Researcher: The target is an Antitoxin Xre/MbcA/ParS-like toxin-binding domain-containing protein from Actinomycetota.

Target sequence: MSSTQLLWAEAHRVTIRLNVHEIVSQLNTHLGATLVATLAGVNDRKLPYRWAKPDGPIPGDAAMQRLQTAHRIWHVLSANEPDQVVRAWFIGANPLLDETPPVMALREGDLRGTAKAAESFIDGTWHG

Starting minibinder: GKEEAEKIVKDLKKEFEKTDPLSPEELVNIIEKFVKAIRKLLKQGDPALNVPIEQLKGLHQEAMRKLAALN

The two are predicted to dock like this:
């Protein structure tokens, strides 16, 4: 198993062990609530703060999948990149996503495509 | 064609620059329009559209940076 495969396996394990409130709390801290709302497919940037509360509402299924995918990607990229670089990756136009930023691709529901773009960033940056 | 692409750039640039500052909802809306426009022009595969596409990409990146700054 490659080191990249190990990172994705670890990210999966971490994400499935966390409840959604913890997932959103971590995403708010590292990406900011505005980007979290955007990638989750909602317009209310107060909603990620409510999701992050231990007794807060549960995101709907589509938002949940987007948040979980974002969390796995963030976890993998953060293994070797500072938050500034990881955040820049999330908002930058991505050629593998037809010049769509990953935040917007997640908002559109392209979970698999966005994860593959993250893997490609790792391969091009960390492994060459 | 090229004339249509230049009009798209002009119209979207005007919308993006019309209100300062744009609300988060307005920024997401215009970003979605930029993404759709870039995809539409890229699908045509026409080198004459490279300049308008690069102009849209620049505006799109600026809009994304403004959105991210609204934390």
């Amino acid at each position: 198993m490659s080191s990249t495969q190990l990172l994705w396996a670890e990210a999966h394990r971490v994400t499935i062990r966390l409840n959604v409130h913890e997932i959103v709390s971590q995403l708010n801290t590292h990406l900011g609530a505005t980007l979290v709302a955007t990638l989750a497919g909602v317009n209310d940037r107060k909603l990620p703060y409510r999701w992050a509360k231990p007794d807060g509402p549960i995101p709907g299924d589509a938002a949940m999948q987007r948040l979980q995918t974002a969390h796995r990607i963030w976890h993998v990229l953060s293994a070797n990149e500072p938050d500034q670089v990881v955040r820049a990756w999330f908002i930058g136009a991505n050629p593998l996503l037809d010049e769509t930023p990953p935040v917007m691709a997640l908002r559109e529901g392209d979970l698999r495509g966005t994860a593959k773009a993250a893997e490609s960033f790792i391969d091009g940056t960390w492994h060459g | 064609g090229k004339e249509e692409a230049e009009k798209i750039v002009k119209d979207l640039k005007k919308e993006f620059e019309k209100t300062d500052p744009l609300s988060p909802e307005e920024l997401v809306n215009i970003i979605e329009k930029f993404v759709k426009a870039i995809r539409k022009l890229l699908k045509q595969g026409d080198p004459a559209l490279n300049v308008p596409i690069e102009q849209l990409k620049g505006l799109h990146q600026e809009a994304m940076r403004k959105l991210a700054a609204l934390n």

Modeller: All structures and effects here come from comparing computed predictions of the interface, not from measurements.

Researcher: The first round is K57N in binder helix 3, where the lysine forms a salt bridge with target E99. What happens?

Modeller: Predicted binding is improved, and this becomes the reference. The asparagine hydrogen-bonds to E99, while binder L42 reaches target D98 and binder Q61 reaches target I91 and G92. A shorter side chain may let these neighbours settle closer.

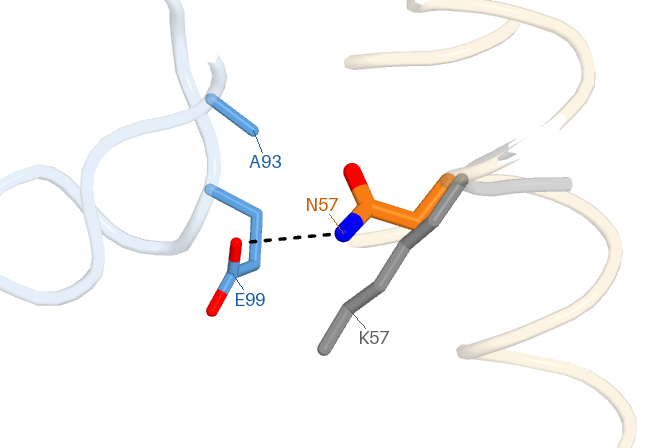
K57N near target A93 and E99, with the old side chain gray, the new one orange and target residues blue. Dashes in these pictures mark polar contacts in a single prediction; the description keeps to bonds found in a majority of the models.

Researcher: What about P24E in helix 2? The proline rests against target R45.

Modeller: Predicted affinity decreases sharply. The binder has no reliable placement, so contacts cannot explain why.

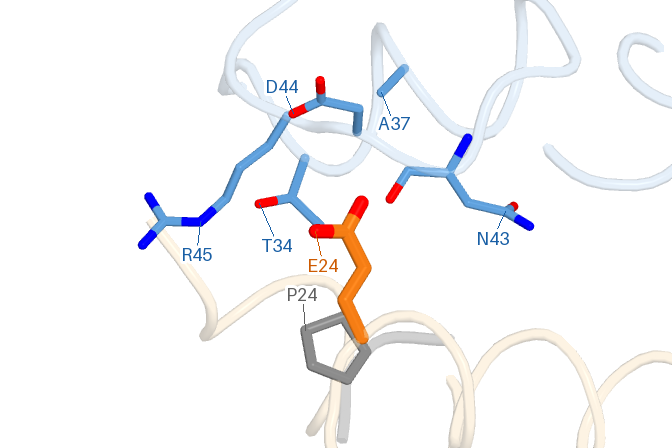
P24E beside target T34, A37, D44 and R45.

Researcher: And L67V, where the helix 3 leucine touches target T34?

Modeller: It is predicted to bind much worse. Valine only grazes target T34, L35 and T38, and binder Q61 loses its hydrogen bond to the backbone of target I91. Valine is probably too short to fill this space.

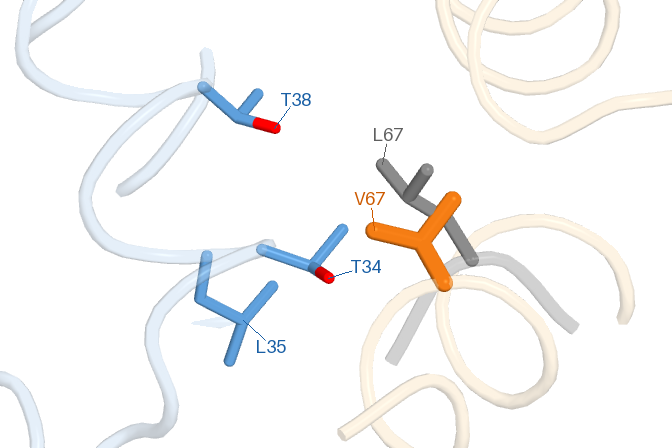
L67V with target T34, L35 and T38.

Researcher: Suppose that same leucine beside T34 becomes an aromatic residue, L67F?

Modeller: That is predicted to be severely damaging, and no dependable binding arrangement emerges. Taken with valine, this suggests the site needs leucine's shape as well as its hydrophobicity.

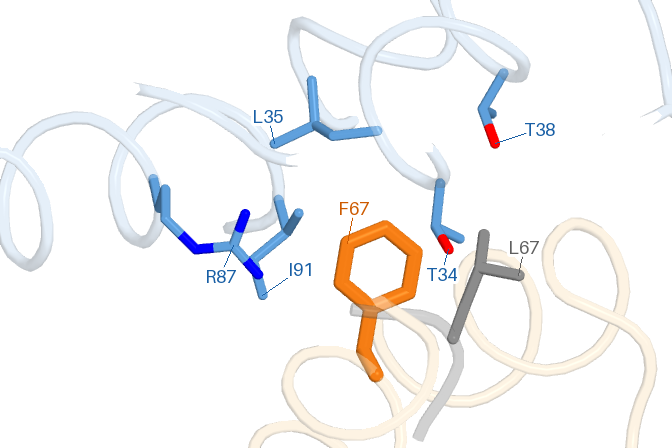
L67F among target T34, L35, T38 and I91.

Researcher: Next come R39Q and H60Y together. In helix 2, R39 hydrogen-bonds to target T100 and pairs with E108; in helix 3, H60 lies against target A93 and P101.

Modeller: Predicted binding is greatly reduced, with the complex too uncertain to read. The lost charge or the larger ring could be responsible, but the pair cannot tell us which.

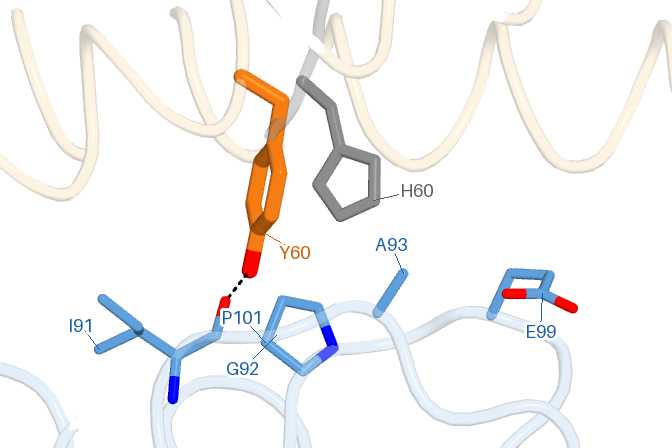
H60Y near target A93, E99 and P101.

Researcher: How does I38N fare? This helix 2 isoleucine leans on target E99.

Modeller: There is a large decrease in predicted affinity. Asparagine hardly reaches E99, and binder P24, L42 and Q61 lose contacts too. Although E99 is charged, nonpolar packing along its side chain may help seat the helix.

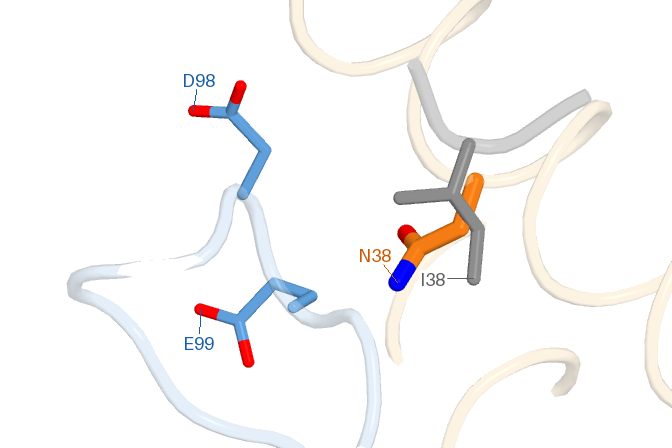
I38N beside target D98 and E99.

Researcher: Now P24M with N57K, which restores the starting lysine. The proline touches target R45, and the asparagine hydrogen-bonds to target E99.

Modeller: The pair is predicted to bind better and becomes the reference. Methionine spreads across target T34, A37, T38, N43 and R45. Binder K57 only brushes E99, and the contacts gained by L42 and Q61 disappear. This design differs from the start only by P24M and outranks it, so methionine earns credit, probably for covering more surface with its flexible chain.

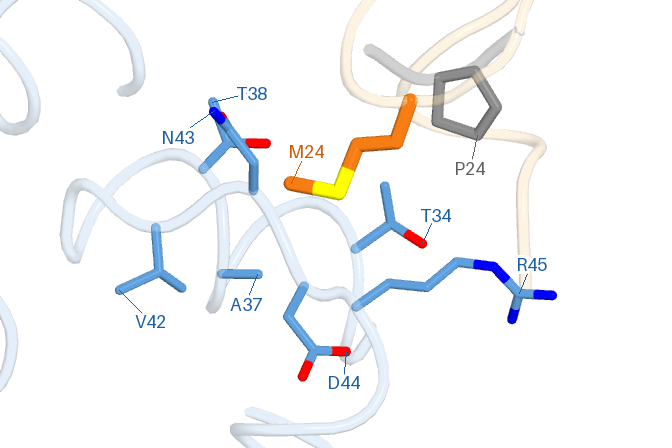
P24M with target T34, A37, T38, N43 and R45.

Researcher: What does E32G do? That helix 2 glutamate sits against target M104.

Modeller: Predicted binding is strongly reduced. Glycine keeps no stable target contact, although binder R39 gains a salt bridge to target D98. Removing the side chain likely costs packing, and glycine may also loosen the helix.

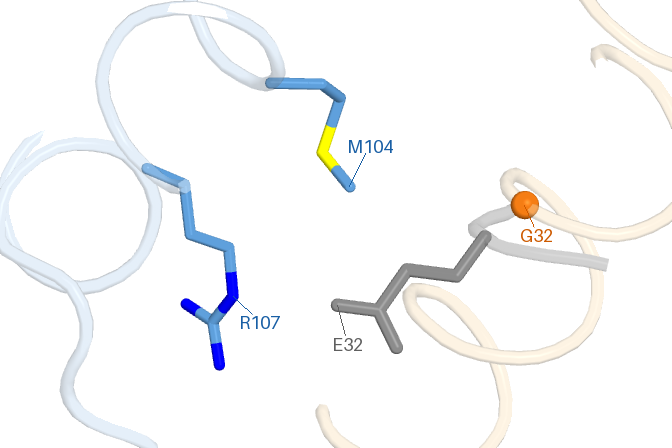
E32G near target M104 and R107.

Researcher: Then V28W with M64L? V28 in helix 2 meets target R107, and M64 in helix 3 meets target I91 and P101.

Modeller: Together they are predicted to be highly damaging, leaving the binder's position unresolved. Tryptophan might crowd the interface, or branched leucine might fit poorly; neither edit is isolated.

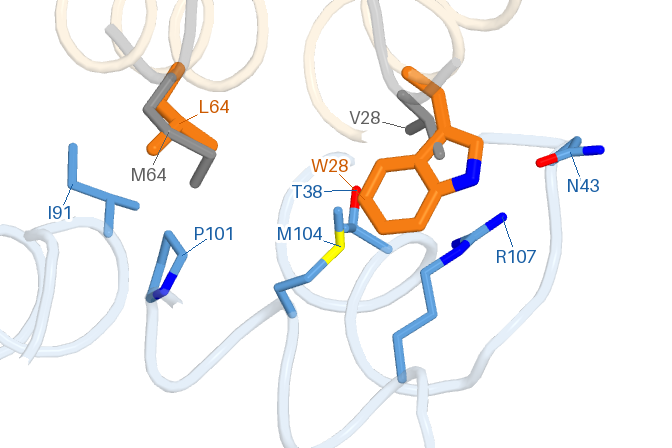
V28W and M64L among target I91, P101, M104 and R107.

Researcher: How about V28E with L70H? The valine touches target R107, while L70, at the end of helix 3, contacts target T34 through packing and a backbone hydrogen bond.

Modeller: This variant is predicted to bind far worse, and its docking is uncertain. Both edits make nonpolar side chains polar, so either could weaken packing.

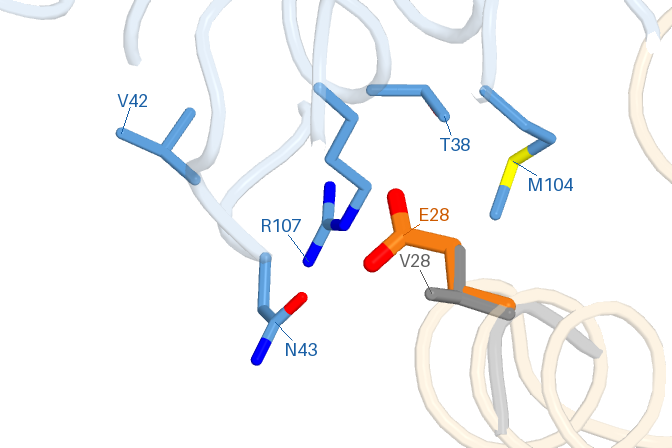
V28E, laid onto the earlier design's pose, near target T38, M104 and R107.

Researcher: This round combines K57E and M64W. The lysine brushes target E99, and the methionine lies against target I91 and P101.

Modeller: Predicted affinity decreases steeply. Glutamate finds no lasting contact. Tryptophan touches target L35, I91, P101, V103 and M104 and hydrogen-bonds to the I91 backbone, but binder I31, V35 and I38 lose their previous partners. The ring may push helix 2 aside, or target E99 may repel the glutamate. A well-connected residue does not guarantee a better interface.

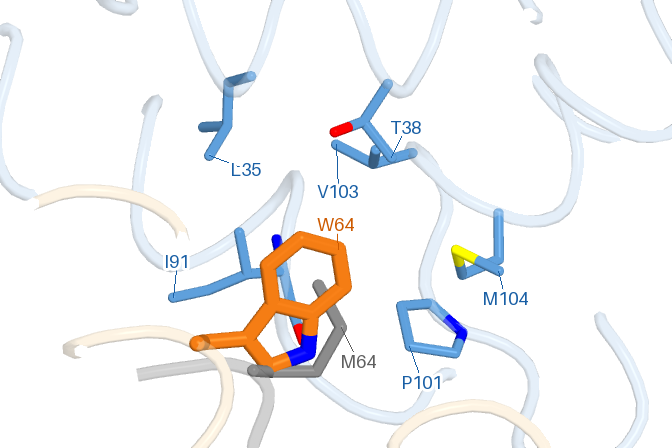
M64W with target L35, I91, P101, V103 and M104.

Researcher: And M64A alone, at that same contact with I91 and P101?

Modeller: Predicted binding is reduced. Alanine only skims I91, though binder V28 gains contact with target M104. Methionine's length seems useful for reaching this hydrophobic patch.

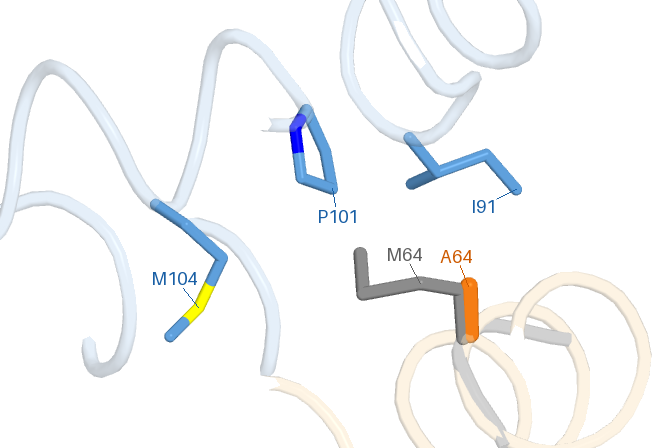
M64A beside target I91, P101 and M104.

Researcher: What about R39K? In the reference, the arginine touches target D98 and hydrogen-bonds to T100.

Modeller: The edit is predicted to be tolerated, with binding essentially unchanged, and the reference keeps arginine. Lysine preserves both contacts, suggesting that either long, positive side chain suits this acidic loop.

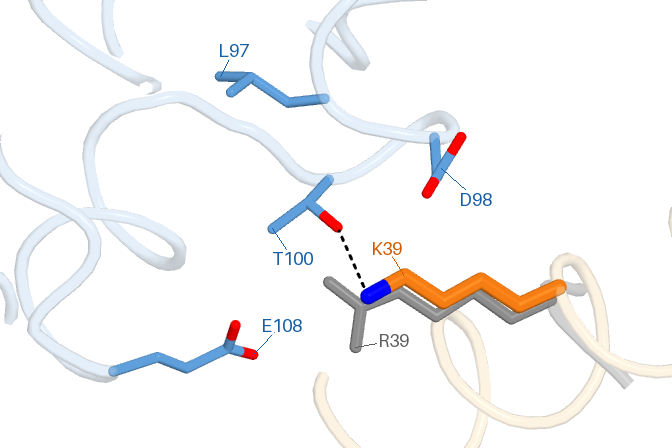
R39K near target D98, T100 and E108.

Researcher: Now R39Y with A68I. The arginine has those same contacts, and A68 in helix 3 sits against target L35.

Modeller: The combination is predicted to bind much worse. Tyrosine keeps target D98 but loses the T100 hydrogen bond. Isoleucine touches target L35 and I91, while binder L67 leaves target T38. The missing bond, crowding at 68, or both could explain it.

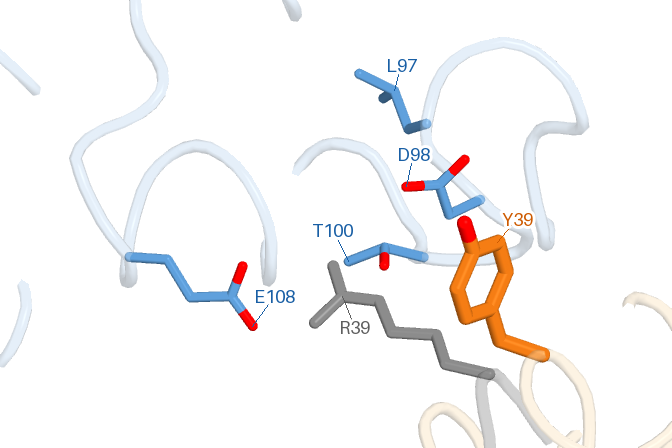
R39Y near target D98, T100 and E108.

Researcher: What if only the alanine beside L35 changes, as A68L?

Modeller: Predicted affinity decreases. Leucine adds contact with target I91, but binder M64, L67 and L70 lose packing against target P101, T38 and T34, respectively. Extra bulk here probably props helix 3 away from the surface.

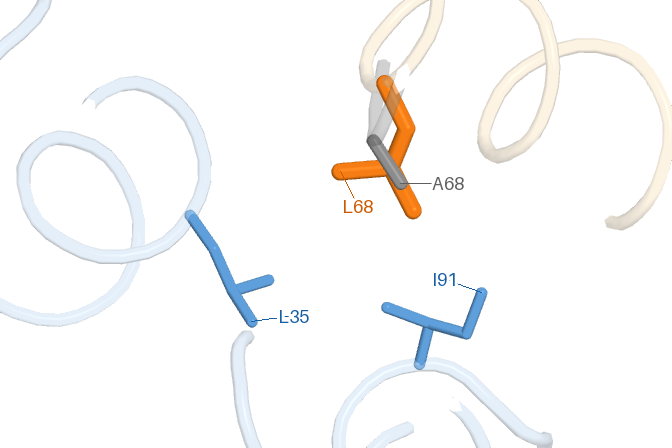
A68L with target L35 and I91.

Researcher: And H60M, replacing the histidine against target A93 and P101?

Modeller: Predicted binding is greatly improved, making this the reference. Methionine keeps both partners. Binder L42 regains target D98, and binder Q61 touches target G92 and hydrogen-bonds to the A93 backbone. A flexible, nonpolar chain probably suits alanine and proline better than a polar ring does, letting nearby residues settle in.

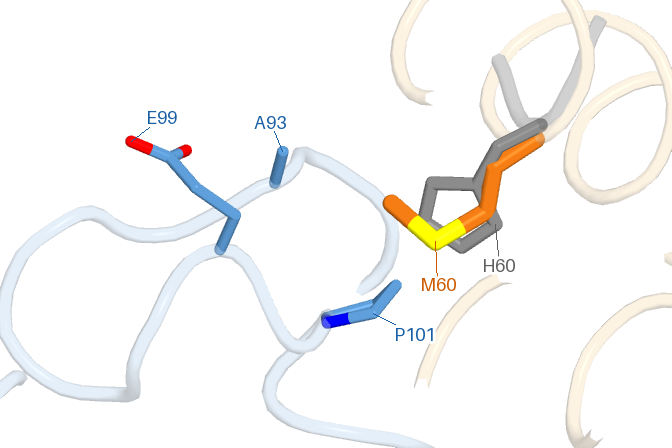
H60M beside target A93, E99 and P101.

Researcher: Which design comes out best overall?

Modeller: The one carrying P24M and H60M, with the starting lysine at 57. It is predicted to bind far better than the start, and its interface is modelled with confidence.

Its sequence is: GKEEAEKIVKDLKKEFEKTDPLSMEELVNIIEKFVKAIRKLLKQGDPALNVPIEQLKGLMQEAMRKLAALN

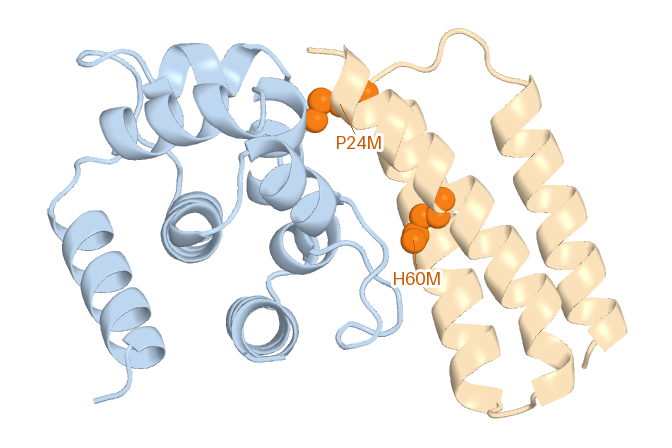
The whole final complex, with the target pale blue, the binder pale orange and the P24M and H60M side chains as orange spheres.

Researcher: So what does this target want from a binder?

Modeller: The predictions favor two helices presenting nonpolar side chains of well-matched size. Flexible methionines suit binder position 24, spanning target T34, T38 and R45; position 60, against target A93 and P101; and position 64, over target I91, P101, V103 and M104. They also favor leucine at 67 beside target T34 and T38, a small alanine at 68 against target L35, and isoleucine at 38 along target E99.

Around that packing, they favor glutamate at binder position 32, reaching target M104 and R107, and arginine or lysine at 39 to hydrogen-bond with target T100. Lysine or asparagine at 57 can face target E99.

They argue against glutamate at 24, glycine at 32, asparagine at 38, alanine at 64, valine or phenylalanine at 67, and added bulk at 68. Aromatic residues at 28, 39, 60 and 64 deserve caution, although each appears only alongside another edit.